# Side-chain replacements in a minibinder against a UXT homolog

The target was the protein UXT homolog from Syrphini.

Target sequence: MMDKVSKENIESYINDTLKEEIKRLDQYIQAYNEEIMEFVQLKNSIEALQKKGGEKLKTQMNIGGRCFMKAEVQNTDKIIIDVGKSCFVEFTMVEAIKFLNFKITVLTKECQVIRDESIKQRSNVKLTMVLS

Starting binder sequence: DELEEILKIMVYLLEKLKNQNSKAFKVFVNDFYRFYKVMSKTLSPKERKLLKKYVKKVKKIEKQFKKINQ

Folding the sequences together gives this model.
């Protein structure tokens, strides 16, 4: 049978464990947001290139951490994207935009699941403090 | 609709990569199953039926990929 002090120590341990889990979830959320922003920035850059579609792209440029575009007359409609694990795939601009929309959707939905879990754990910490 | 257009694009890309880039194929298969996992919880019954239809298509493509890369 635990005395009052031992019960308080166990409750503090449980709350510290919940707070550590919340911190871990927040780190995942931050990583998701960073990756999502990279893909959104890449999508925006590609959309800007499509808007200028009558102009030739004269130089190779890095238009995102995952993407290089080779500027040749024959290749102005193509872009090379790192799709993960340093796998580079050549896309048409239309294919690239659709792929990026898919990636952004997947990551955003996964991130929302983690955000919902973090909100739940934060509520559990508050309830434990109130009830104890 | 938008869901089926996205699914058609993924199948197209998987078919393209199946013979050309095994590393990228595996990445896209993983992305497809991540999409399935996340979306299956929020979709209407009609949309879930559509998603399951495309899961069957992806599994057929995976079998073809496995035979090619034994």
């Amino acid at each position: 049978m635990m005395d009052k002090v031992s019960k308080e120590n166990i409750e503090s341990y449980i709350n510290d464990t919940l707070k550590e889990e919340i911190k871990r979830l927040d780190q995942y959320i931050q990583a998701y947001n960073e990756e999502i922003m990279e893909f959104v920035q890449l999508k925006n850059s590609i959309e800007a290139l499509q808007k200028k579609g009558g102009e030739k792209l004269k130089t190779q440029m890095n238009i995102g951490g995952r993407c290089f575009m080779k500027a040749e007359v024959q290749n102005t409609d193509k872009i090379i994207i790192d799709v993960g694990k340093s796998c580079f795939v050549e896309f048409t601009m239309v294919e690239a935009i659709k792929f990026l929309n898919f990636k952004i959707t997947v990551l955003t939905k996964e991130c929302q699941v983690i955000r919902d879990e973090s909100i739940k754990q934060r509520s559990n910490v508050k309830l434990t403090m109130v009830l104890s | 609709d938008e869901l089926e257009e996205i699914l058609k694009i993924m199948v197209y890309l998987l078919e393209k990569l199946k013979n050309q880039n095994s590393k990228a194929f595996k990445v896209f298969v993983n992305d497809f199953y991540r999409f399935y996992k996340v979306m299956s919880k929020t979709l209407s019954p009609k949309e879930r039926k559509l998603l399951k239809k495309y899961v069957k298509k992806v599994k057929k493509i995976e079998k073809q990929f496995k035979k090619i890369n034994q």

All structures and binding effects were computed rather than measured, and may be in error.

## 1. F35->Q

For binding to the target, F35->Q was predicted to be strongly detrimental. In binder helix 2, F35 had rested against target F102 and V106. Glutamine kept V106 and hydrogen-bonded to target E110 but lost F102, while binder D31 and V38 lost contact with target F102 and K109, respectively. The new hydrogen bond apparently could not make up for the aromatic packing, and the starting design was retained.

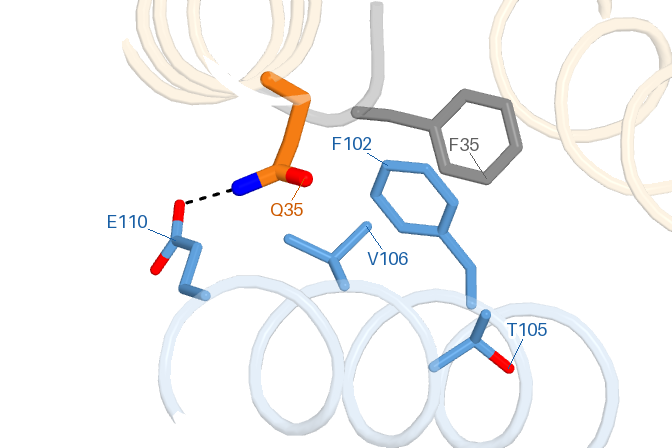
F35->Q, with the old side chain gray, the new one orange, and target F102, T105, V106 and E110 blue. The close-ups each come from a single predicted structure, whose polar contacts are dashed; a bond that most other predictions lack is treated as absent in the text.

## 2. E5->Q

Carrying E5->Q, the binder was predicted to bind like the starting design. Neither side chain at this helix 1 position made lasting contact with the target, which probably explains why removing the charge mattered little. E5 was kept.

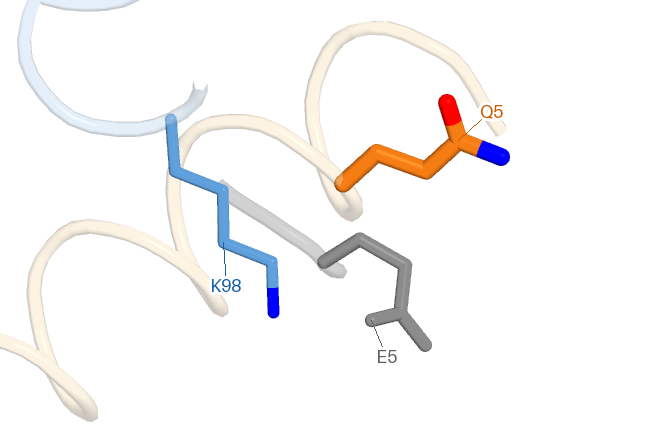
E5->Q, shown with target K98.

## 3. L17->Q

Swapping in L17->Q was expected to make a stronger binder. Leucine in helix 1 had lain against target V89, a strand residue that glutamine only grazed. Loosening a hydrophobic contact does not explain the gain. This mutant became the best design so far.

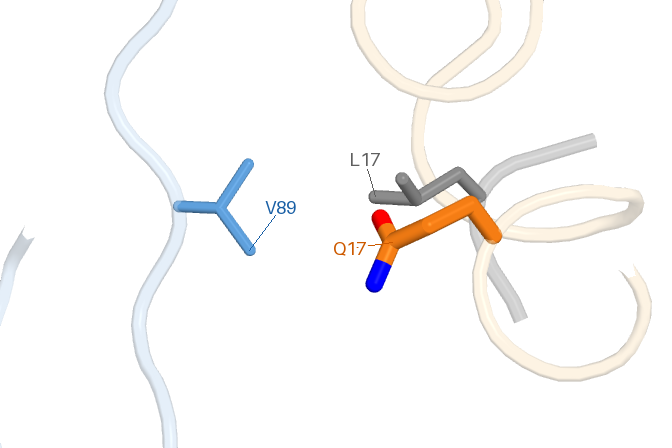
L17->Q, shown with target V89.

## 4. I6->H and M10->I

Together, I6->H and M10->I were predicted to benefit binding. Both helix 1 positions still touched target F102, but histidine also reached target N101 and T105, hydrogen-bonding to the latter. That polar contact may have helped, as may the less flexible isoleucine beside the target ring, but the two effects were not separated. Both replacements were carried forward with Q17.

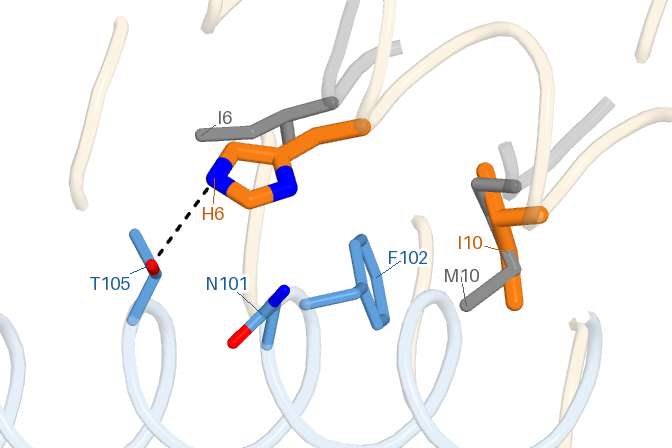
I6->H and M10->I, shown with target N101, F102 and T105.

## 5. A24->L

With A24->L, the binder was predicted to bind far worse than the best design so far. In helix 2, alanine had made only glancing contact with target C87 and V89. The mutant could not be placed reliably on the target, so its contacts were unknown. Leucine may have been too bulky for the space beside the target strands, and A24 was kept.

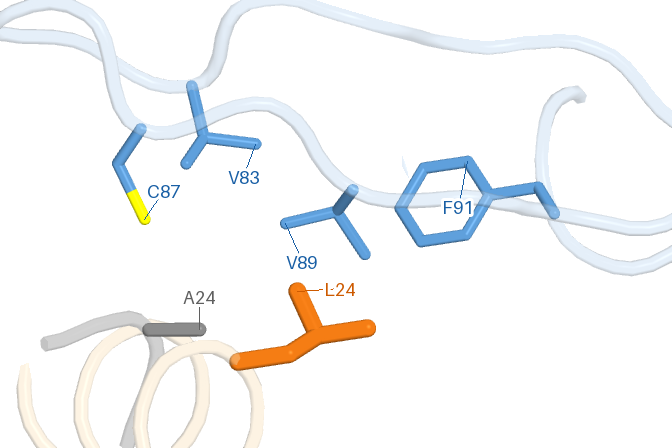
A24->L, shown with target V83, C87, V89 and F91.

## 6. V38->L

Introducing V38->L was expected to leave an equally good binder. The longer helix 2 side chain kept target K109 and E110 and added V106, but binder R34 no longer packed against target E110. Gain and loss may have cancelled, and the replacement was not adopted.

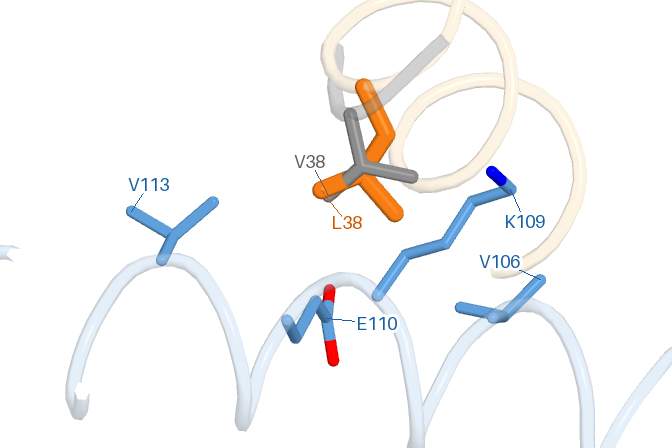
V38->L, shown with target V106, K109, E110 and V113.

## 7. F28->L

The computed effect of F28->L on binding was neutral. From helix 2, phenylalanine had spanned target V83, V89 and F99. Leucine reached only F99, while binder Q17 settled against target V89. A smaller hydrophobic residue thus seemed sufficient for this nonpolar patch, although F28 was retained.

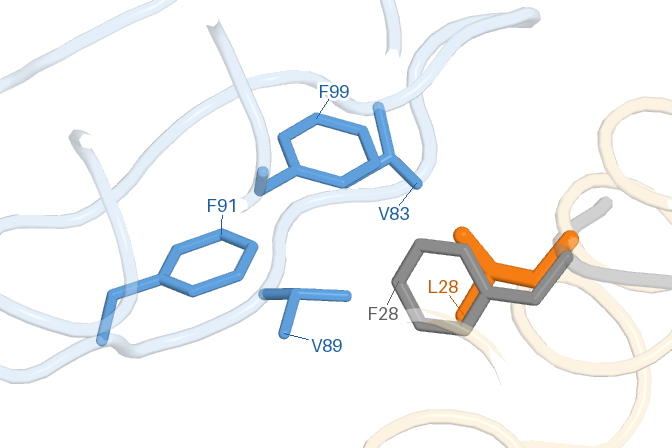
F28->L, shown with target V83, V89, F91 and F99.

## 8. I9->W and Y12->K

Bearing I9->W and Y12->K in helix 1, the binder was predicted to bind worse than the best design so far. Tryptophan kept isoleucine's contact with target K98 and added F99 and F102, whereas lysine lost tyrosine's packing and hydrogen bond with target E95. Binder H6 also parted from target T105, and binder L13 from target F91. The bulky indole may have displaced the helix, or the tyrosine may have been missed. Neither replacement was tested alone, and both were dropped.

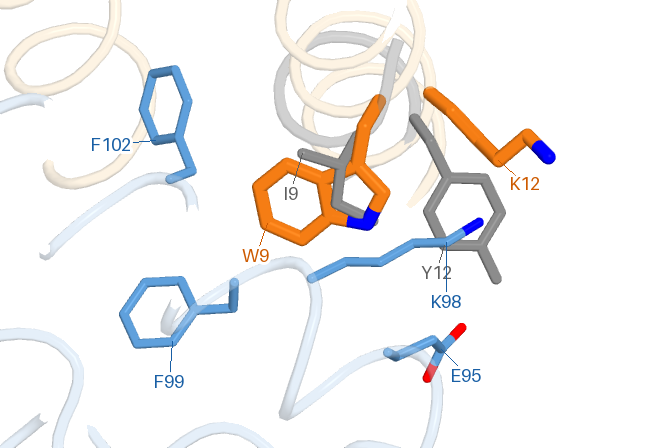
I9->W and Y12->K, shown with target E95, K98, F99 and F102.

## 9. K23->E

Substituting K23->E left the binder's predicted strength about the same. The helix 2 lysine had lain against target K85 and C87 and hydrogen-bonded to the K85 backbone, while glutamate merely brushed C87. Tolerance of a charge reversal suggested that these contacts contributed little. K23 was kept.

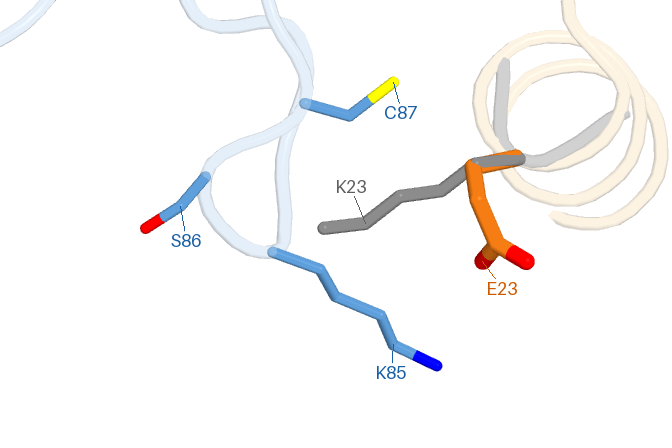
K23->E, shown with target K85, S86 and C87.

## 10. K16->R and Y36->V

For binding, K16->R with Y36->V was modelled as neutral. In helix 1, arginine preserved lysine's salt bridge to target E95 and added a hydrogen bond to the backbone of target E90. Position 36 in helix 2 had no persistent target contact with either side chain. Neither replacement was carried forward.

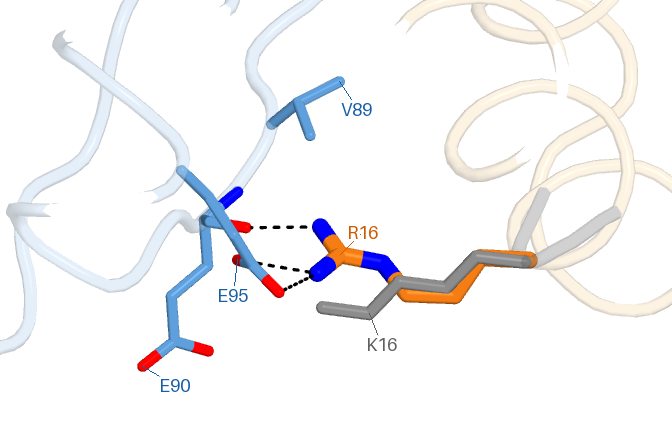
K16->R, shown with target V89, E90 and E95.

## 11. Y54->H

The Y54->H mutant was predicted to bind like the best design so far. Neither ring engaged the target steadily from this helix 3 position, consistent with a site outside the interface. Y54 was retained.

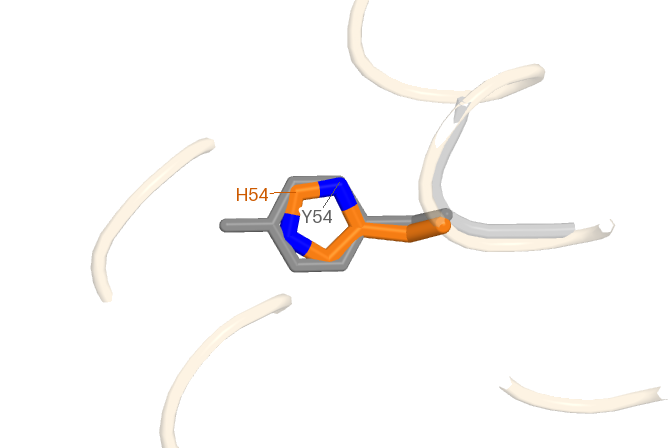
Y54->H, with no target residue near enough to be drawn.

## 12. F35->Y

Swapping in F35->Y was expected to give a comparable binder. Unlike glutamine, tyrosine preserved the packing against both target F102 and V106, supporting a role for the aromatic ring. Binder H6 lost its contact with target N101 and its hydrogen bond to T105, at no evident net cost. F35 was kept.

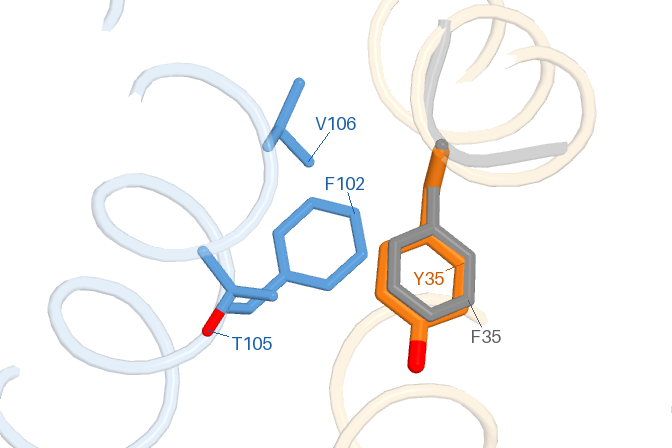
F35->Y, shown with target F102, T105 and V106.

## 13. K16->R

On its own, K16->R was predicted to be neutral for binding. The salt bridge to target E95 again persisted, joined by a hydrogen bond to the target E90 backbone. That bond may have only repaid the cost of removing water from the polar groups. The replacement was set aside.

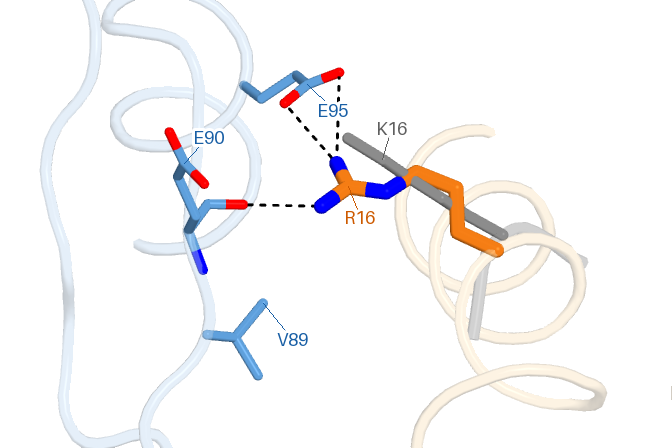
K16->R, shown with target V89, E90 and E95.

## 14. K16->R and M39->E

Carrying K16->R and M39->E, the binder was computed to bind about as well as the best design so far. Arginine repeated its contacts with target E90 and E95. In helix 2, glutamate lay against target K109 as methionine had, and also formed a salt bridge with it. Charge pairs often yield little where water competes, which may have applied here. Neither replacement was kept.

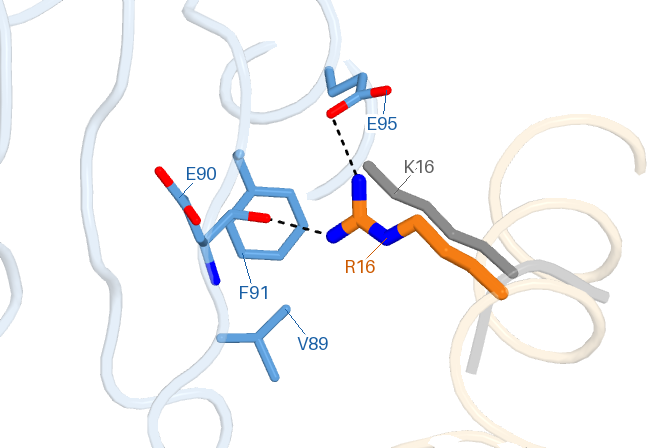
K16->R, shown with target V89, E90, F91 and E95.

## 15. K16->N

Introducing K16->N was expected to leave an equally strong binder. The shorter, uncharged asparagine gave up the salt bridge and scarcely reached target E95. Together with the arginine mutants, this suggested that the charge pair was dispensable. K16 nevertheless remained.

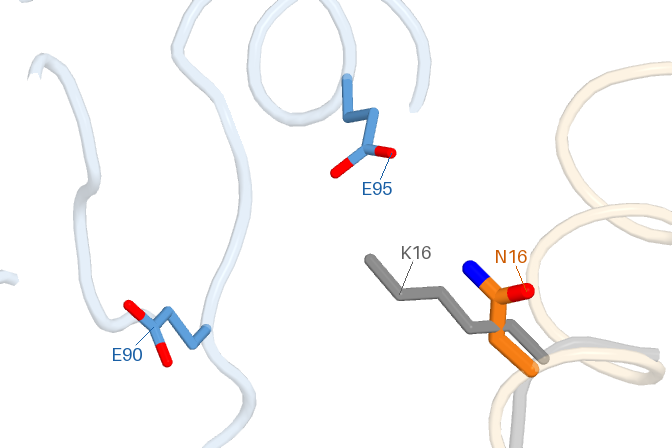
K16->N, shown with target E90 and E95.

## 16. F35->Y and V38->L

In combination, F35->Y and V38->L had a neutral predicted effect on binding. Tyrosine maintained the contacts with target F102 and V106, and leucine added target V106 to K109 and E110, while binder R34 again lost its packing against E110. These individually tolerated helix 2 replacements offered no joint advantage and were not adopted.

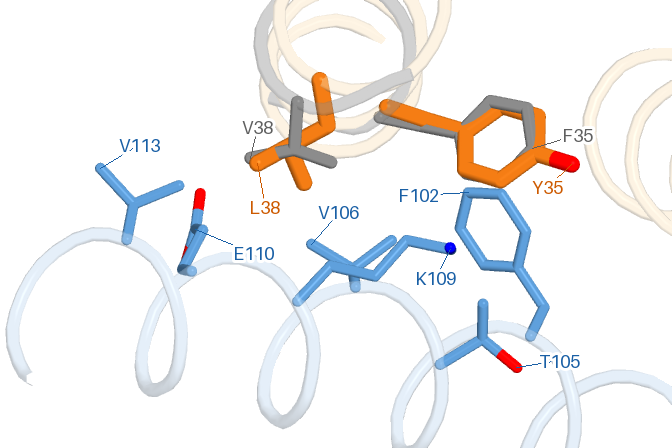
F35->Y and V38->L, shown with target F102, T105, V106, K109, E110 and V113.

## 17. K16->R and F35->Y

With K16->R and F35->Y, the binder was predicted to bind like the best design so far. Arginine kept target E95 and gained the E90 backbone bond, and tyrosine still covered target F102 and V106. As with F35->Y alone, binder H6 lost target N101 and the hydrogen bond to T105. Both conservative replacements seemed to preserve the important packing, but neither was retained.

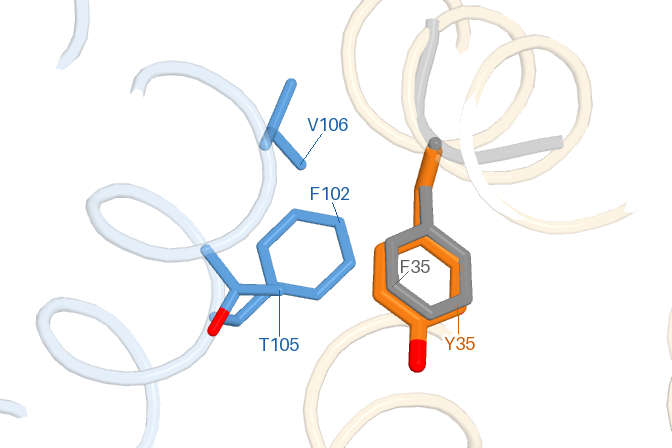
F35->Y, shown with target F102, T105 and V106.

## 18. Y33->W and Q70->N

Swapping in Y33->W and Q70->N left expected binding essentially unchanged. Position 33 in helix 2 and position 70 at the binder's C terminus formed no stable target contacts before or after, which probably accounts for the result. Both original residues were kept.

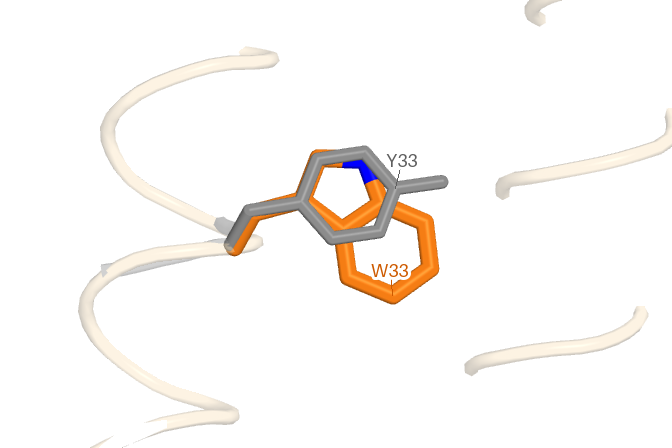
Y33->W, with no target residue near enough to be drawn.

## The best design and the target's preferences

The best design overall carried I6->H, M10->I and L17->Q. It was predicted to bind far better than the starting design, and its interface was modelled with confidence.

Final binder sequence: DELEEHLKIIVYLLEKQKNQNSKAFKVFVNDFYRFYKVMSKTLSPKERKLLKKYVKKVKKIEKQFKKINQ

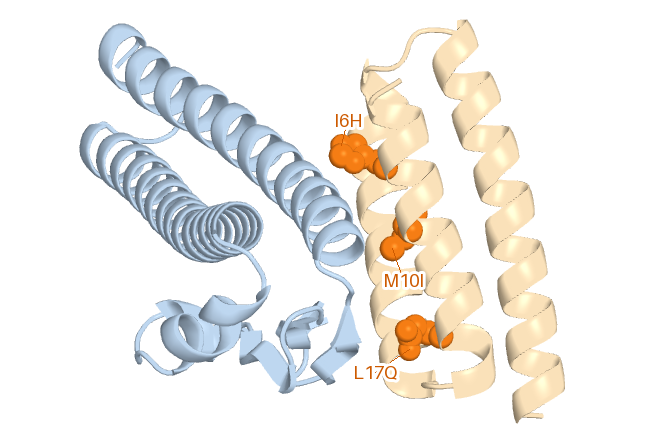
The final complex, with the target pale blue, the binder pale orange, and side chains that differ from the start as orange spheres.

The predictions favored a hydrophobic face that met target F102 and V106, with binder I10 against F102 and an aromatic residue, phenylalanine or tyrosine, at binder position 35 against both. Binder L13, V27 and F28 covered the patch formed by target V83, V89, F91 and F99, and leucine also sufficed at position 28. Small alanine was preferred to leucine at binder position 24, glutamine to leucine at 17, and H6 with I10 was favored as a pair.

Polar contacts joined binder H6, Y12, D31 and R34 to target T105, E95, K103 and E110, respectively, although none was shown to be individually necessary. Adding or removing polar contacts at binder positions 16, 23 and 39 made little predicted difference, as did replacements outside the interface. The predictions argued against trading the ring at binder position 35 for glutamine, enlarging position 24, or combining tryptophan at 9 with lysine at 12.